# Shaping a minibinder for a PTS sugar transporter subunit

The target is subunit IIB of a PTS sugar transporter from a Bacillota bacterium, or possibly one domain of it. Its binding site spans two helical stretches and their neighboring loops, one region mostly polar and basic, the other more hydrophobic.

Target sequence: MYLILIQEECTLAIALIRIDDRLIHGQITTKWISHANANRIMIASDRVVNDKVRKSVVELTAPKNIKTEVVTVADAIEKLTGPLAGDSTRVFVITTGPDEVLALKEGGVKFEHFVIGNMGAMGKTDQATKVTKSVMLTDEDRADFKRLQELGVKCEIRVVPQDRPTDITRYL

Starting minibinder, 63 residues: GEEYIDALFEAAKDNKMPDDSDLSEEEYKVMNEIHLRLKKEAIKAVEEEGLEEKYKDELEALN

Computed backbone of the complex, before any changes:
Amino acid sequence: MYLILIQEECTLAIALIRIDDRLIHGQITTKWISHANANRIMIASDRVVNDKVRKSVVELTAPKNIKTEVVTVADAIEKLTGPLAGDSTRVFVITTGPDEVLALKEGGVKFEHFVIGNMGAMGKTDQATKVTKSVMLTDEDRADFKRLQELGVKCEIRVVPQDRPTDITRYL
Amino acid sequence: GEEYIDALFEAAKDNKMPDDSDLSEEEYKVMNEIHLRLKKEAIKAVEEEGLEEKYKDELEALN
Repeated sequence: MYLILIQEECTLAIALIRIDDRLIHGQITTKWISHANANRIMIASDRVVNDKVRKSVVELTAPKNIKTEVVTVADAIEKLTGPLAGDSTRVFVITTGPDEVLALKEGGVKFEHFVIGNMGAMGKTDQATKVTKSVMLTDEDRADFKRLQELGVKCEIRVVPQDRPTDITRYL
Repeated sequence: GEEYIDALFEAAKDNKMPDDSDLSEEEYKVMNEIHLRLKKEAIKAVEEEGLEEKYKDELEALN
């Protein structure tokens, strides 16, 4: 009989995954950081990585006491599934859309739920359905959410932690 | 350029200190630091490009 092995895992622990196409903004982000007890922010989006203006503004909106990084989805997958040196992290992951969350899940990132704060229908307004004040869905968004549900992931609309969550399923 | 300045004013609007809030003392300090940093950077960016007249209304909204 083998002894129980103590496995020391060096991966980033995910505190929360949130879709917010406004990224870091105001007391909304601050309240979510506190709610999730996060000590690191990771913006996982190729769209943001490739936008120098948005990246520069993220650096100004990020709290100084929290490590904040903007990474591609591929880099996020590597960091969230691989070993990291030596600290106790609780990462608040922000994406701009469900396609990025789906890519994380399909890349092997382990999570069972995530939250939607803000989602606009960028450039496809006539193809979008308004779900709430802050969320519009295109057919492409619906397909991504349906796939996430097939993978066992729950998605809730919550602008602030105190909100009553709205299950996205009714709008798919 | 103006794209950056526009983005700074949008961020400043998104990060205004709330009039009525249930923020903890620590949360308030973090938000106030971000608020002031964005205000300073927006003013600096406008001044460095000599665009004070174009952004007069936005600058006044910062106080």

Every structure and binding outcome here comes from prediction, and none from measurement.

At the start, binder helix 1 runs from target D51 and V53 to target R22 and G26. The following loop crosses target Q27 and K31, and helix 2 lies against target T30, L60, T61 and P63. Each mutant is compared with the parent, meaning the best design so far. All changes are in the binder, and target residues are labeled as such.

## The two helices and their connecting loop

The first mutant combines L8K, N15L and M31Q, and it ranks far lower. In the parent, L8 grazes target V57 and L60, N15 hydrogen-bonds to the backbone of target G26, and M31 rests against target G26, Q27 and T30. The mutant cannot be placed reliably, so its contacts offer no explanation. The starting design remains the parent.

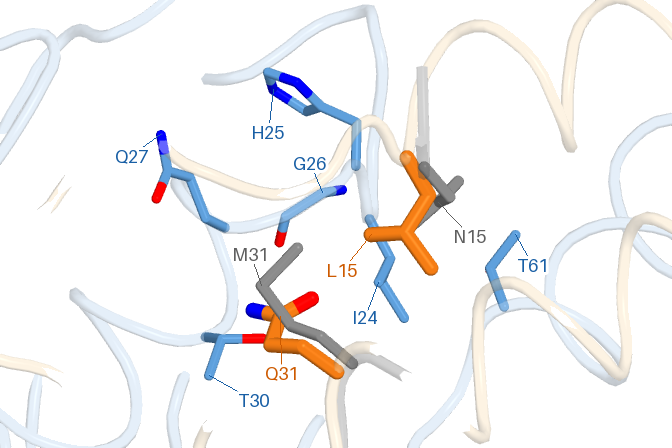
M31Q and N15L near target H25, G26, Q27 and T30, with the mutant overlaid on the parent's pose, old side chains gray, new ones orange and target residues blue. These views use one predicted model apiece and draw its polar contacts as dashes; the text counts only contacts that most of the models share.

Together, E3R, S24T and V30D are predicted to strengthen binding. E3 puts a negative charge beside target D51, whereas arginine forms a salt bridge there and still leans on target V53. Turning repulsion into attraction is the likeliest benefit, although the change is not isolated. Position 24 has no stable contact before or after, and D30 only brushes target P63, where valine packs. This mutant becomes the parent.

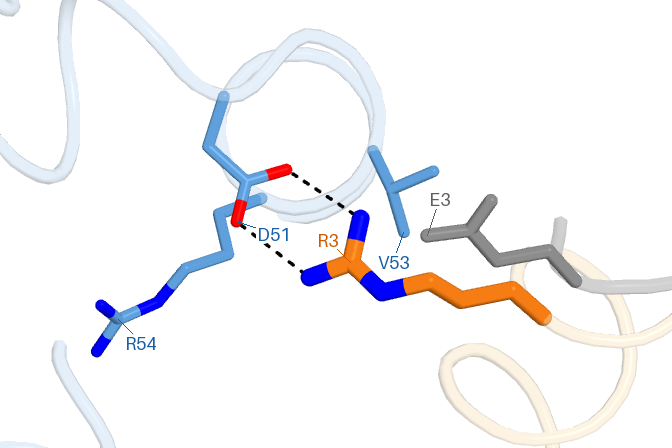
E3R beside target D51, V53 and R54.

With M17N, P18V and E58D, the predicted effect is positive. None of these positions holds the target steadily in the parent. Now N17 makes a backbone hydrogen bond with target Q27, V18 nestles against target G26, Q27 and K31, and neighboring D19 gains a backbone hydrogen bond with target K31. Replacing a rigid proline may let the loop settle onto the surface. D58, in helix 3, forms no lasting contact. All three changes pass into the new parent.

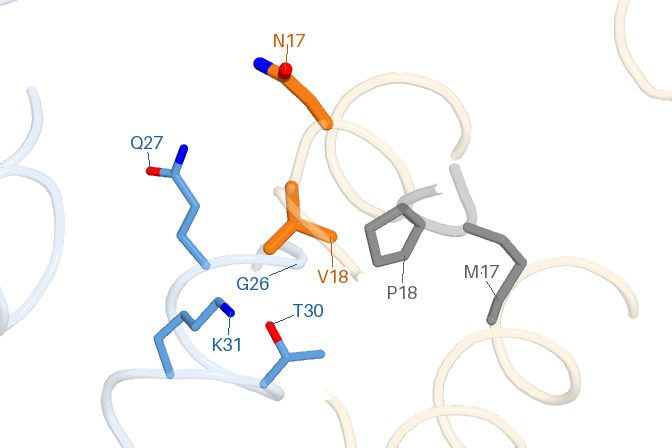
P18V and M17N near target G26, Q27, T30 and K31, with the old binder overlaid on the new pose.

A mutant carrying A11M, D19F and L38M ranks much lower and is discarded. In helix 1, small A11 skims target V57 and T61, while methionine reaches target H25. F19 loses the backbone bond with target K31, and M38 keeps leucine's partners, target L60 and T61. Binder D14 and V18 also lose contacts with target G26, suggesting that added bulk displaces the start of the loop.

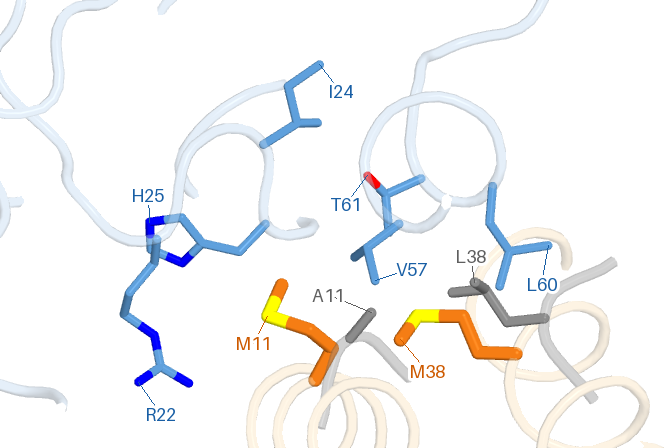
A11M and L38M with target H25, V57, L60 and T61.

R3E, N15W and V18P are predicted to weaken binding greatly, so the parent stays. Tryptophan spreads across target I24, H25, G26, T29 and T61, far more surface than asparagine covers. However, E3 again faces the like charge of target D51, and P18 loses valine's packing. These reversions could account for the result, leaving tryptophan's own effect uncertain.

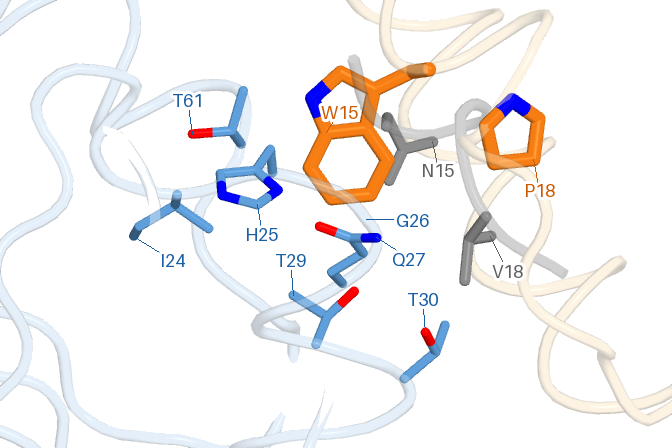
N15W and V18P around target I24, H25, G26, Q27 and T61.

The predicted effect of R3A, Y4F and L38M is strongly negative, and none is kept. Alanine cannot pair with target D51 and hardly reaches target V53. The ring at position 4 shifts from target V53 and V57 to target S56 and V57, while M38 retains target T61 but leaves target L60. A loosened start to helix 1 is one plausible cause.

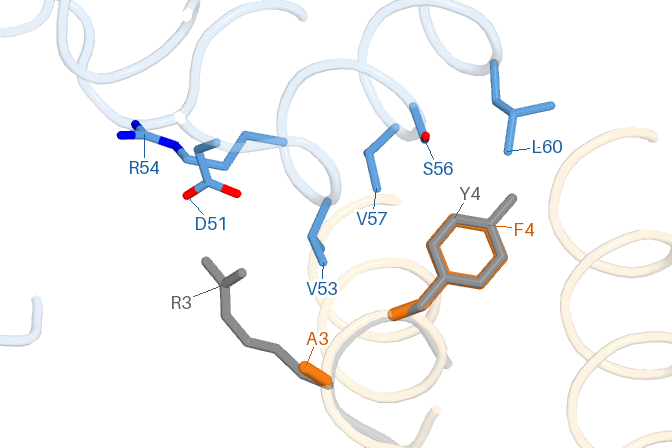
Y4F and R3A near target D51, V53, S56 and V57.

## Helix 2 and the acidic end of the loop

L8G, E26K and E27D leave predicted binding about the same, and the parent is retained. Glycine gives up most of leucine's contact with target V57. In helix 2, position 26 still has no steady partner, and D27 sits more firmly on target T30. The salt bridge from D22 to target K31 also disappears, so both it and the L8 packing may be dispensable, or offset by new contacts.

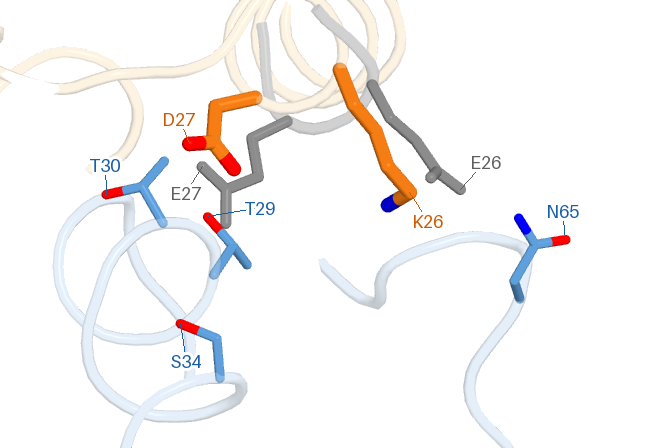
E27D and E26K with target T29, T30, S34 and N65.

Combining L8V, D30L and I34L gives a mutant that ranks far lower and is dropped. I34 fits against target T61, A62 and P63, but leucine keeps only target T61. Position 30 also leaves target P63, and position 8 moves from target V57 to target L60. Leucine and isoleucine differ only in branching, so side-chain shape may matter at position 34.

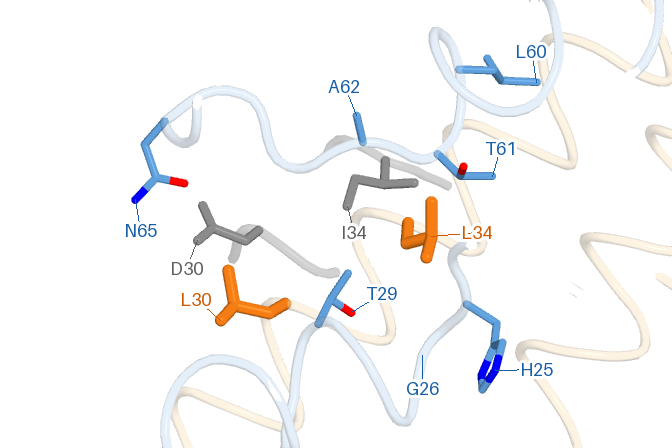
I34L and D30L near target T29, L60, T61 and A62.

For D22E, L23N and E26K, the prediction is much weaker binding, and the parent stands. E22 loses the salt bridge to target K31, N23 trades packing against target T30 for a hydrogen bond to target K31, and K26 merely grazes target N65. The L8G mutant tolerates both E26K and loss of that bridge. Suspicion therefore falls on a rearranged loop, since V18 and D19 also release target K31.

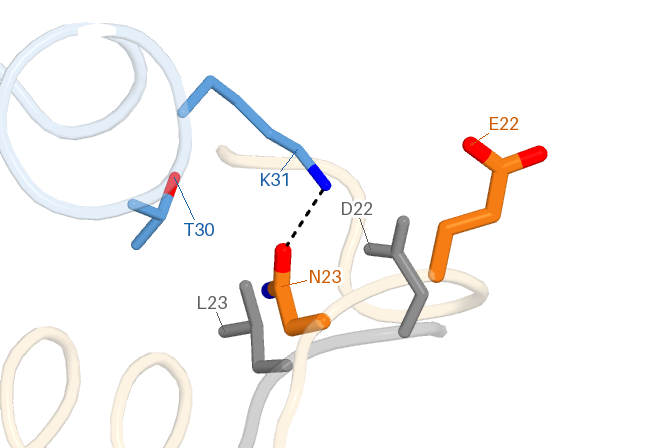
L23N and D22E beside target T30 and K31.

The mutant with D14S, D22G and D30E ranks about level with the parent and does not replace it. S14 forfeits the salt bridge to target R22, and G22 the one to target K31, yet serine preserves the backbone-to-backbone hydrogen bond with target G26. E30 stays on target P63 and adds a hydrogen bond to the backbone of target K64. Either those charge pairs contribute little or the new bond compensates.

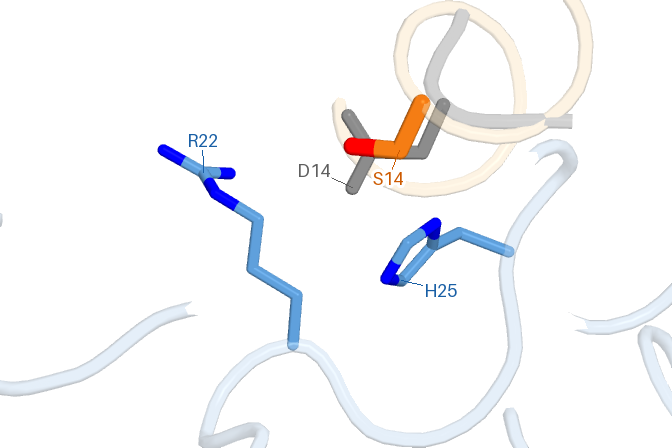
D14S next to target R22 and H25.

## Contacts along the target's backbone

R3Q, V18H and R37V have a large negative predicted effect and are not carried forward. Neutral Q3 loses the salt bridge to target D51, and H18 finds no stable partner in place of valine's packing. In helix 2, R37 hydrogen-bonds to the backbone of target L60 and A62. Valine still touches target L60, but its side chain cannot donate such bonds. Separate regions suffer at once, so their shares are unclear.

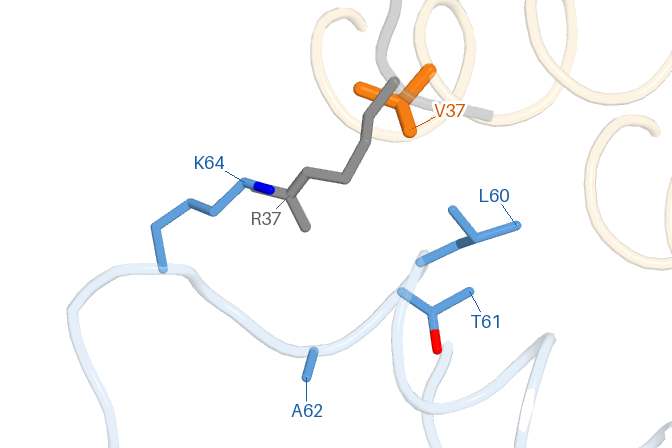
R37V with target L60, T61, A62 and K64.

Binding is predicted to weaken sharply with L8R, N15F and I34V, leaving the parent in place. R8 exchanges packing on target V57 for a hydrogen bond to target S56, and the smaller V34 holds only target T61. F15, like tryptophan earlier, covers target I24, H25, G26 and T61. In both aromatic mutants, E10 loses its salt bridge to target R22 and Y4 loses packing, so a ring here may shift helix 1.

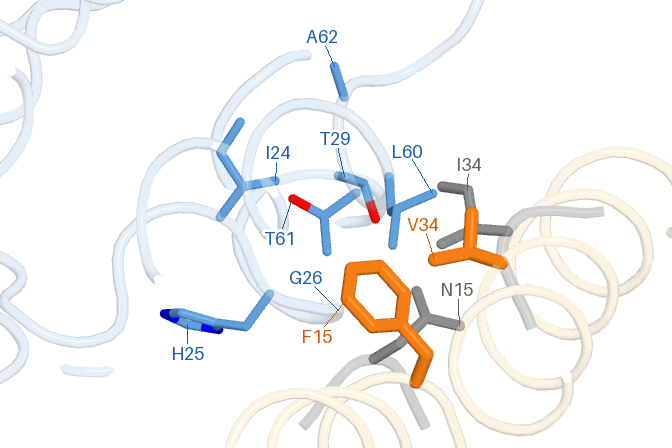
N15F and I34V among target I24, H25, G26, T61 and A62.

D14E, R37K and E41L rank far below the parent and are set aside. E14 keeps the salt bridge to target R22 but loses the backbone bond with target G26, the reverse of serine. K37 bonds to the backbone of target L60 but not target A62, while L41 contacts target L60 as glutamate does. Every charge at positions 14 and 37 is preserved, which suggests that hydrogen-bond geometry matters there.

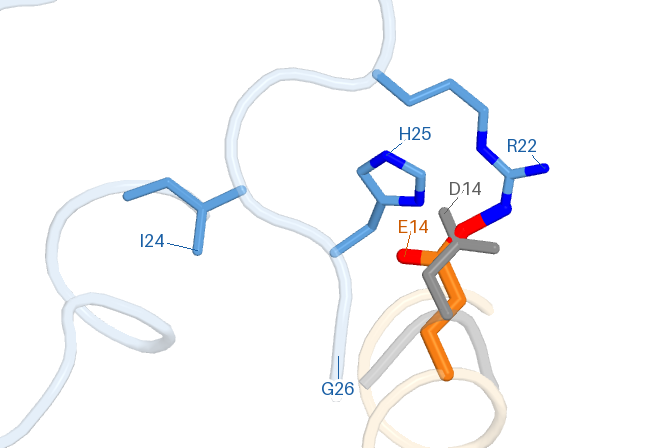
D14E near target R22, I24, H25 and G26.

## Hydrophobic packing across the interface

Introducing Y4W, E10P and D22E is predicted to weaken binding greatly, and the parent is kept. Tryptophan leaves target V53 to lie across target S56, V57 and L60. P10 loses the salt bridge to target R22, and E22 the one to target K31. Proline also lacks the amide hydrogen a helix needs, and the resulting distortion could explain why D14 loses its bond with target G26.

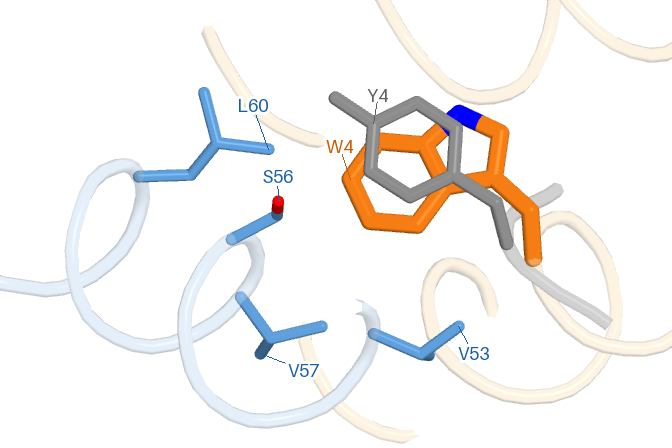
Y4W with target V53, S56, V57 and L60.

The predicted effect of Y4K, A7V and D19P is roughly neutral, so the parent is unchanged. K4 keeps target V53 but not target V57, while V7 packs against both, where alanine barely reaches. P19 loses the backbone bond with target K31 as N17 gains hydrogen bonds to target H25 and G26. Neighboring positions appear to cover for one another.

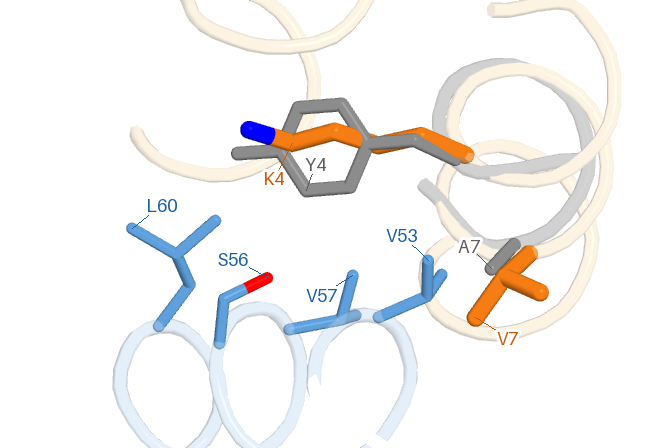
Y4K and A7V near target V53, S56, V57 and L60.

With R3A, V18L and I34V, the mutant ranks much lower and is not adopted. A3 loses the salt bridge to target D51. L18 keeps target G26 and Q27 but misses target K31, and V34 only skims target L60 and T61. Hydrophobicity alone may be insufficient at positions 18 and 34, although the missing arginine could also explain the drop.

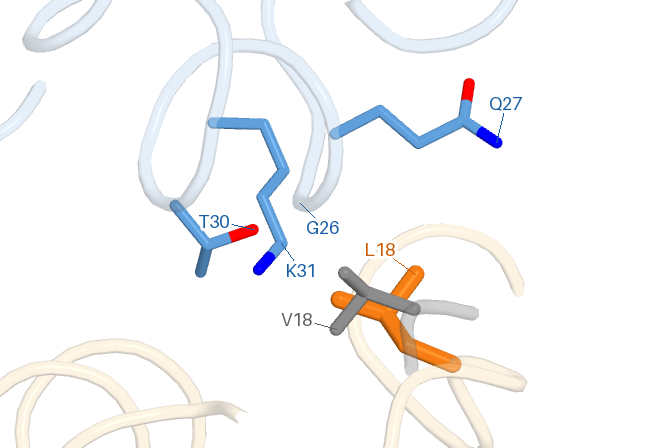
V18L beside target G26, Q27, T30 and K31.

## The whole interface

The best design overall carries E3R, M17N, P18V, S24T, V30D and E58D. It ranks far higher than the start, and its interface is predicted with confidence.

Final sequence: GERYIDALFEAAKDNKNVDDSDLTEEEYKDMNEIHLRLKKEAIKAVEEEGLEEKYKDDLEALN

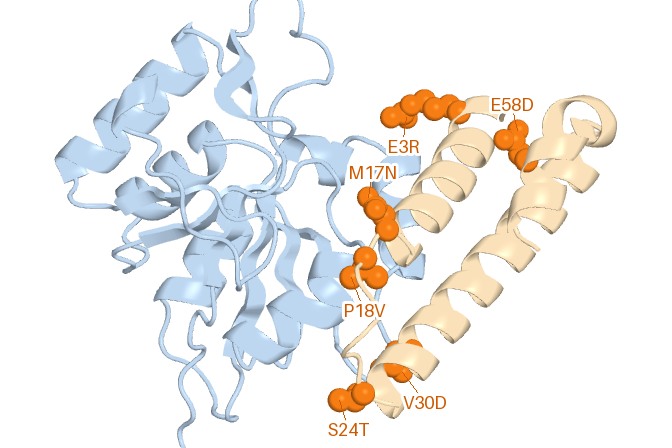
The final complex, with the target pale blue, the binder pale orange and side chains that differ from the start shown as orange spheres.

Because changes always come in groups, preferences at single positions are inferences. In helix 1, the predictions favor arginine at position 3 opposite target D51, with nonpolar packing against target V53 and V57 from Y4 or a neighbor. They also favor a short residue at position 14, aspartate or serine, that preserves the backbone bond with target G26. In the loop, they favor polar N17 and compact V18 against target Q27 and its surroundings. In helix 2, they favor isoleucine at 34 and leucine at 38 over the target stretch from L60 to P63, with arginine at 37 bonding to its backbone.

The predictions tolerate losing the salt bridges from binder positions 14 and 22 in some combinations. They disfavor combinations that put an acidic or neutral residue at 3, proline at 10 or a large hydrophobic residue at 15. Even close substitutes for binder V18, I34, R37 and L38 appear only in mutants that rank far lower, so the predictions favor keeping those exact side chains.